# Fitting a nanobody to a BrnT family toxin

How does a binder cover greasy side chains when charged groups, which are costly to take out of water, lie right beside them? This site on a BrnT family toxin from Burkholderiaceae poses that problem, with valines and aromatic rings on its strands and acidic and basic residues in nearby loops.

Target sequence: MEIEFDPAKDAGNRRKHGVSLAVAAELNWRAAQVEADDRFDYEEDRFIGYAPLGERVYCVAFTYRGDAVRIISLRKANRREVQRYEQQT

Starting nanobody: EVQLVESGGGLVQPGGSLRLSCAASGFFLVLYNMAWYRQAPGKGRELVAGITLVSTIKYADSVKGRFTISRDNAKNTLYLQMNSLRPEDTAVYYCAAKSRGSRDLTNMKHWGQGTLVTVSS

Predicted structure:
Amino acid sequence: MEIEFDPAKDAGNRRKHGVSLAVAAELNWRAAQVEADDRFDYEEDRFIGYAPLGERVYCVAFTYRGDAVRIISLRKANRREVQRYEQQT
Amino acid sequence: EVQLVESGGGLVQPGGSLRLSCAASGFFLVLYNMAWYRQAPGKGRELVAGITLVSTIKYADSVKGRFTISRDNAKNTLYLQMNSLRPEDTAVYYCAAKSRGSRDLTNMKHWGQGTLVTVSS
């Protein structure tokens, strides 16, 4: 699986969330739970993934470029999101 | 490189059951729209069952209640449980995958080689 991101968005993500977008390559994507990102009327389909890295669950916003996963943002999941992730069968 | 390998096809009597498997490599299937298609001799390929990357499941009307799609993310494998098989289910069954088009099962991009299912007495 190919991970890509915009370096300018990576810089913004590090400032806002303290996490590099490059960390998305270390996520356990096999265990990901994926939702549509319908918060806005985006020009392209966007997705929210919840996936673990070690003992933490992360929230990753992404889209596709061909078969590559393009990372838009990445942050630690909040307590409600972690609880929801852990309750899924 | 994206690869899909189907297995589990064979000869079965009417009323019998089969379980098809599709082993995926080169990608995580949970991040893709996944589907089973089938093609009977002299016919076009038709959707049998699919699961979108946002976990919406769809079935062709002709298989509802008899077929069950599922996936095992740990094994990166898609399944099709086929029960109460009928002669009209005879076809080559294909596993298909697509990342683009987000939430639908049309215009699939990656295809397996197919596995033959024959339902005959």

Numbering runs sequentially along each chain rather than by an antibody scheme. Each candidate is a mutant of the parent, the best nanobody so far, and is compared with it. All structures and outcomes here are computed predictions, not laboratory measurements.

## Y32F

Q: Does Y32F improve predicted recognition of the target?

A: No, it is essentially unaffected. In CDR1, Tyr32 only grazes target Tyr64, and phenylalanine grazes both that ring and target Asp67. The hydroxyl seems to contribute little, and the starting design remains the parent.

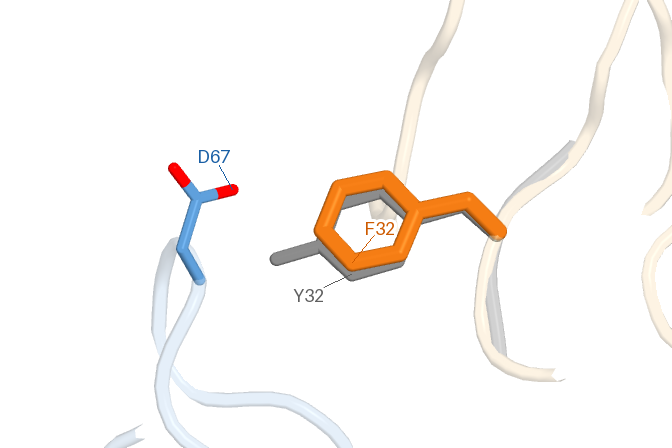
Y32F is shown near target Asp67, with the old side chain gray, the new one orange and the target's residues blue. Dashes in these pictures mark polar contacts in a single prediction; the description keeps to bonds found in a majority of the models.

## S99R

Q: Is modelled complex formation favoured or disfavoured by S99R?

A: Neither. Ser99 in CDR3 rests against target Tyr64. Arginine keeps that contact, hydrogen bonds to the backbone of target Gly66 and Asp67, and forms a salt bridge with the latter. The cost of desolvating and ordering a long side chain may offset these gains.

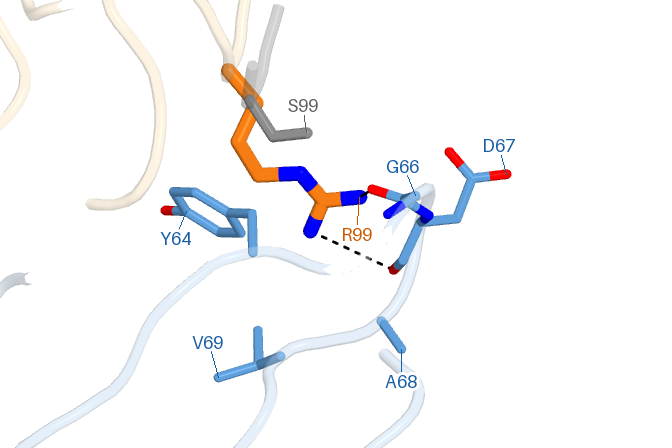
S99R is shown with target Tyr64, Gly66, Asp67, Ala68 and Val69.

## G101N

Q: Should I expect G101N to leave binding intact, or change it?

A: Expect it to stay intact. Gly101 in CDR3 skims target Asp45, while asparagine lies more fully against it, apparently to little benefit.

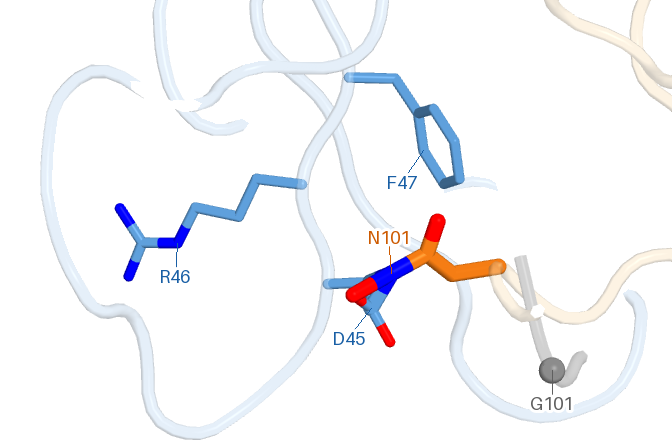
G101N is shown with target Asp45, Arg46 and Phe47.

## S99I

Q: Does S99I confer better recognition in the prediction?

A: No, it stays about level. Isoleucine keeps serine's contact with target Tyr64 and reaches target Asp67. Elsewhere, binder Leu53 meets Tyr64 too, while binder Arg103 loses its salt bridge to target Asp38.

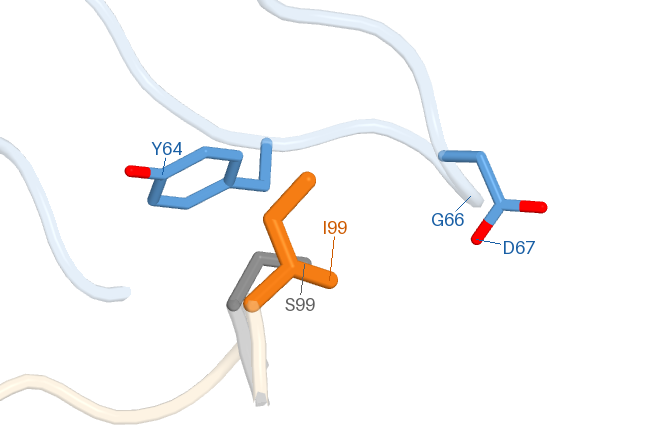
S99I is shown with target Tyr64, Gly66 and Asp67.

## R103G

Q: Is the predicted complex favoured or disfavoured by R103G?

A: Neither. Arg103 in CDR3 lies against target Ala36 and pairs with target Asp38, whereas glycine makes no lasting contact. The salt bridge seems dispensable, perhaps because water serves both charges about as well.

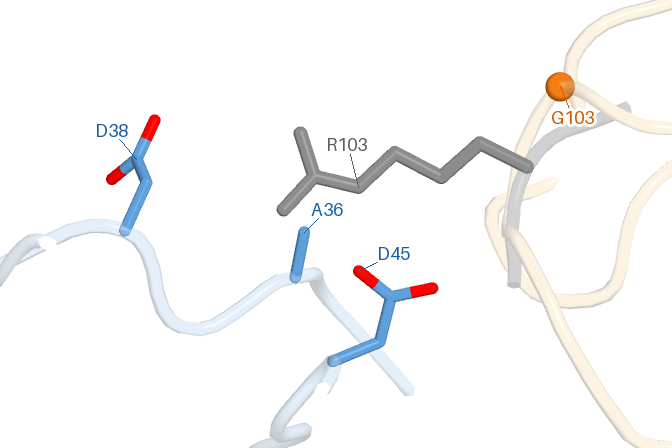
R103G is shown with target Ala36, Asp38 and Asp45.

## Y32M

Q: Should I expect Y32M to preserve binding, or change it?

A: Predicted binding is preserved. Methionine brushes target Tyr64 as lightly as tyrosine does, suggesting that this position does not need a ring.

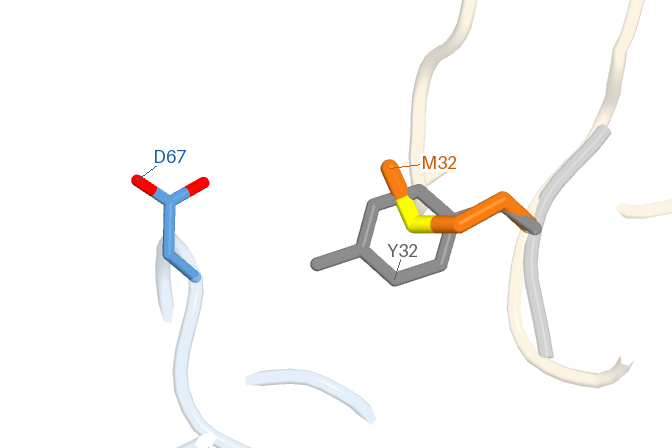
Y32M is shown with target Asp67.

## S99P

Q: Does S99P improve modelled recognition?

A: No, it is much the same. Proline stays against target Tyr64 and adds a hydrogen bond to it through the binder backbone. Binder Val30 and Leu53 gain contacts with target Val34 and Tyr64, respectively, yet the candidate is no better for them.

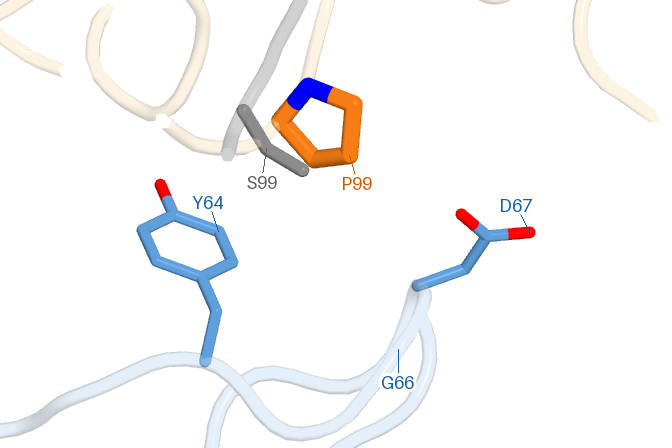
S99P is shown with target Tyr64, Gly66 and Asp67.

## L31D

Q: Is computed complex formation favoured or disfavoured by L31D?

A: Strongly disfavoured. Leu31 in CDR1 nestles against target Met1 and Trp29, and its backbone hydrogen bonds to target Tyr64. With aspartate, the nanobody cannot be placed reliably on the target. A likely reason is that a carboxylate gives up nonpolar contact and is expensive to bury among these residues.

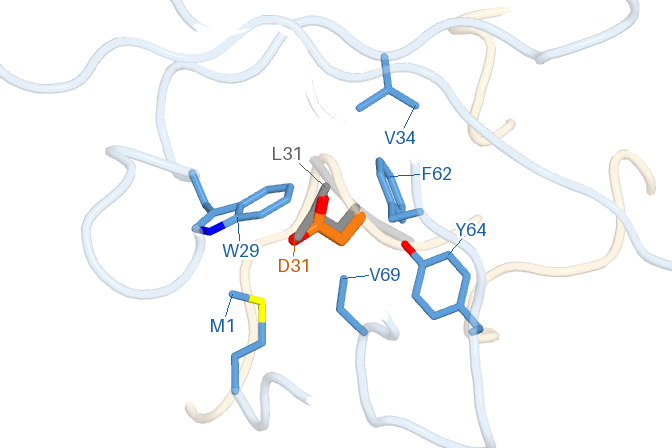
L31D is overlaid on the parent's pose, with target Met1, Trp29, Val34, Phe62, Tyr64 and Val69.

## S99D

Q: Is S99D expected to leave binding intact, or alter it?

A: To leave it intact. Aspartate gives up serine's packing with target Tyr64 and sits near the like charge of target Asp67, while binder Leu53 picks up contact with Tyr64. Water may screen the repulsion.

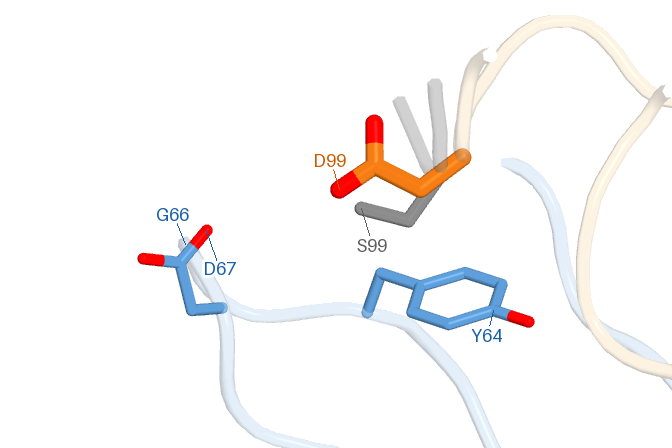
S99D is shown with target Tyr64, Gly66 and Asp67.

## S99Y

Q: Does S99Y confer improved predicted recognition?

A: No, there is little difference. Tyrosine leans on target Gly66 instead of target Tyr64, which binder Leu53 again contacts. Position 99 appears indifferent to size as well as charge.

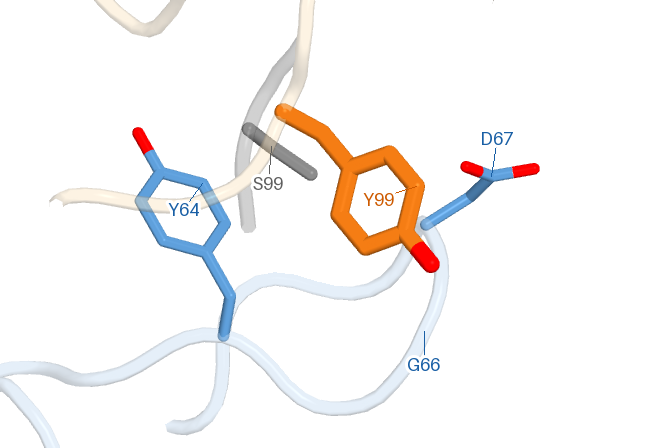
S99Y is shown with target Tyr64, Gly66 and Asp67.

## S102G

Q: Does S102G favour or disfavour the modelled complex?

A: Neither. Ser102 in CDR3 sits against target Asp45 and Phe47, and glycine retains only a faint touch on Asp45. The lost packing seems to matter little. The parent is still the starting design.

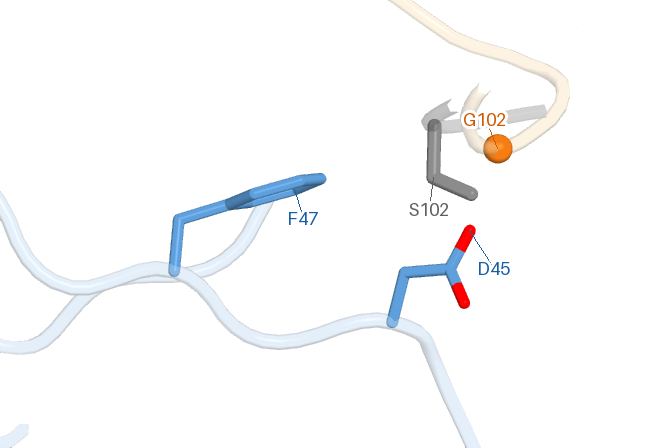
S102G is shown with target Asp45 and Phe47.

## L53P

Q: Should I expect L53P to leave binding intact, or change it?

A: Expect a large change for the better. Leu53 in CDR2 presses against target Val34 and Phe47, whereas proline only grazes target Val34 and Tyr64. Binder framework residue Ala74 now hydrogen bonds to target Arg30 backbone to backbone. Binder Ser99 loses its packing with target Tyr64, and binder Arg103 its salt bridge to target Asp38.

These contacts do not readily explain so large a gain. Proline restricts backbone rotation, so it may hold CDR2 in a suitable shape. This candidate becomes the parent.

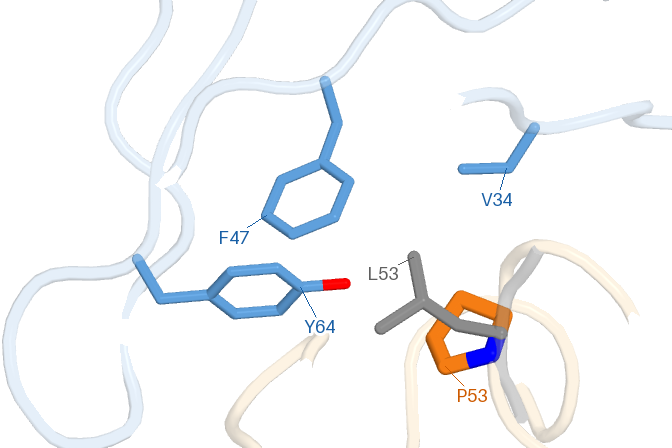
L53P is shown with target Val34, Phe47 and Tyr64.

## L31N

Q: Does L31N improve computed recognition?

A: No, it worsens sharply. In the new parent, Leu31 contacts target Phe62 as well as Met1 and Trp29, and keeps its backbone bond to target Tyr64. Asparagine yields no trustworthy arrangement of the complex. Since it is neutral and near leucine in size, polarity without charge may be enough to spoil the fit.

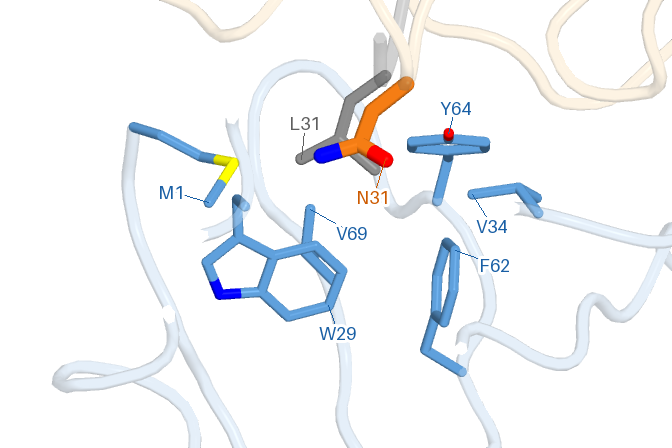
L31N is shown with target Met1, Trp29, Val34, Phe62, Tyr64 and Val69.

## L31M

Q: Is predicted complex formation favoured or disfavoured by L31M?

A: Heavily disfavoured. Methionine keeps the backbone bond and touches target Trp29, Phe62 and Tyr64, but loses leucine's contact with target Met1. The backbone pairing of binder Ala74 with target Arg30 also goes.

Binder Ser99 and Ser102 gain packing with target Tyr64 and Phe47, and binder Lys109 forms a salt bridge with target Asp67, but these do not compensate. Leucine's branched shape probably matters along with its greasiness.

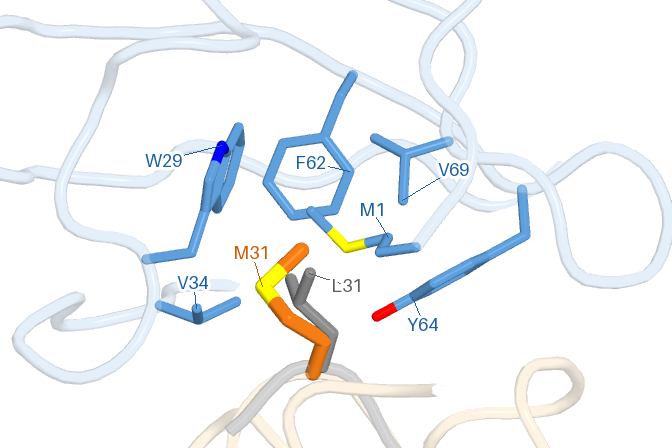
L31M is shown with target Met1, Trp29, Val34, Phe62, Tyr64 and Val69.

## L31W

Q: Should I expect L31W to preserve binding, or change it?

A: Expect a large change for the worse. Tryptophan keeps the backbone bond and contacts target Met1, Trp29, Tyr64 and Val69, while binder Val30 also reaches Trp29. However, leucine's contact with target Phe62 is missing. The broad ring may be unable to settle where leucine does.

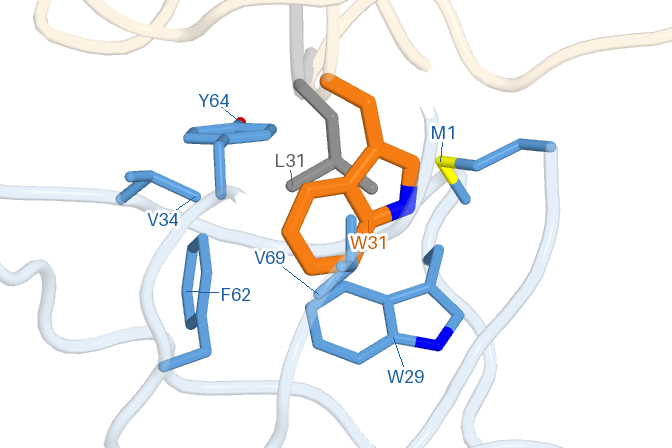
L31W is shown with target Met1, Trp29, Val34, Phe62, Tyr64 and Val69.

## R100G

Q: Does R100G confer improved recognition in the prediction?

A: Yes, it improves greatly. Arg100 in CDR3 only brushes target Tyr64, and glycine lightly touches target Phe47 and Tyr64. Binder Val30 gains contact with target Val34.

These small changes leave the gain largely unexplained. Removing a bulky charged side chain, or allowing new backbone angles, may let CDR3 settle more comfortably. The mutation is carried forward.

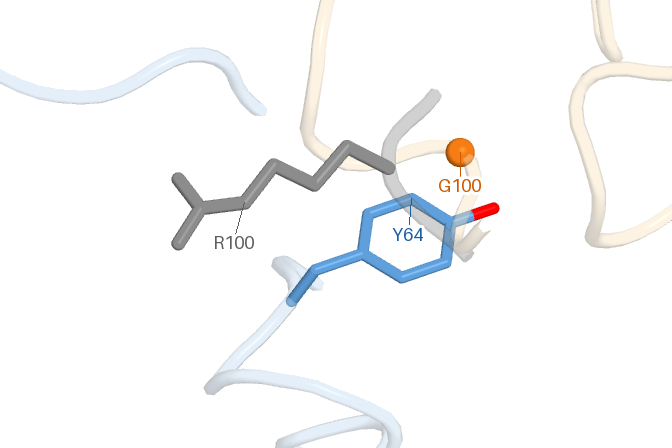
R100G is shown with target Tyr64.

## The design with L53P and R100G

The best design overall carries L53P and R100G. It ranks far above the start, and its interface is predicted with confidence.

Final nanobody: EVQLVESGGGLVQPGGSLRLSCAASGFFLVLYNMAWYRQAPGKGRELVAGITPVSTIKYADSVKGRFTISRDNAKNTLYLQMNSLRPEDTAVYYCAAKSGGSRDLTNMKHWGQGTLVTVSS

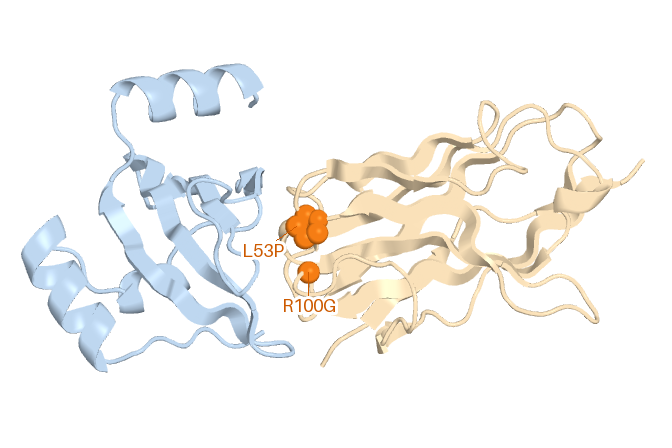
The whole complex is shown with the target pale blue, the binder pale orange and the mutated positions, L53P and R100G, as orange spheres.

## What this target wants from a binder

The predictions favour a nonpolar interface built around binder Leu31, which fits against target Met1, Trp29 and Phe62 while its backbone bonds to target Tyr64. Nearby, binder Phe28 covers target Met1, Trp29 and Arg30, and binder Val30 meets target Ala32 and Val34. Binder Val54 lies across target Val34, Glu35, Ala36 and Phe47, while framework Ala74 and Asn76 hold target Arg30. These supporting positions are never mutated, so their importance is inferred from contacts alone.

The predictions also favour proline at binder position 53 and glycine at 100, possibly for their effects on loop shape. Binder positions 32, 99, 101, 102 and 103 tolerate every mutation tried in the starting design, and extra hydrogen bonds or salt bridges there bring no clear reward.

The change to avoid is replacing Leu31. Charged, polar, unbranched and bulky aromatic substitutes are all predicted to do far worse, which points to a need for a branched, medium-sized nonpolar side chain.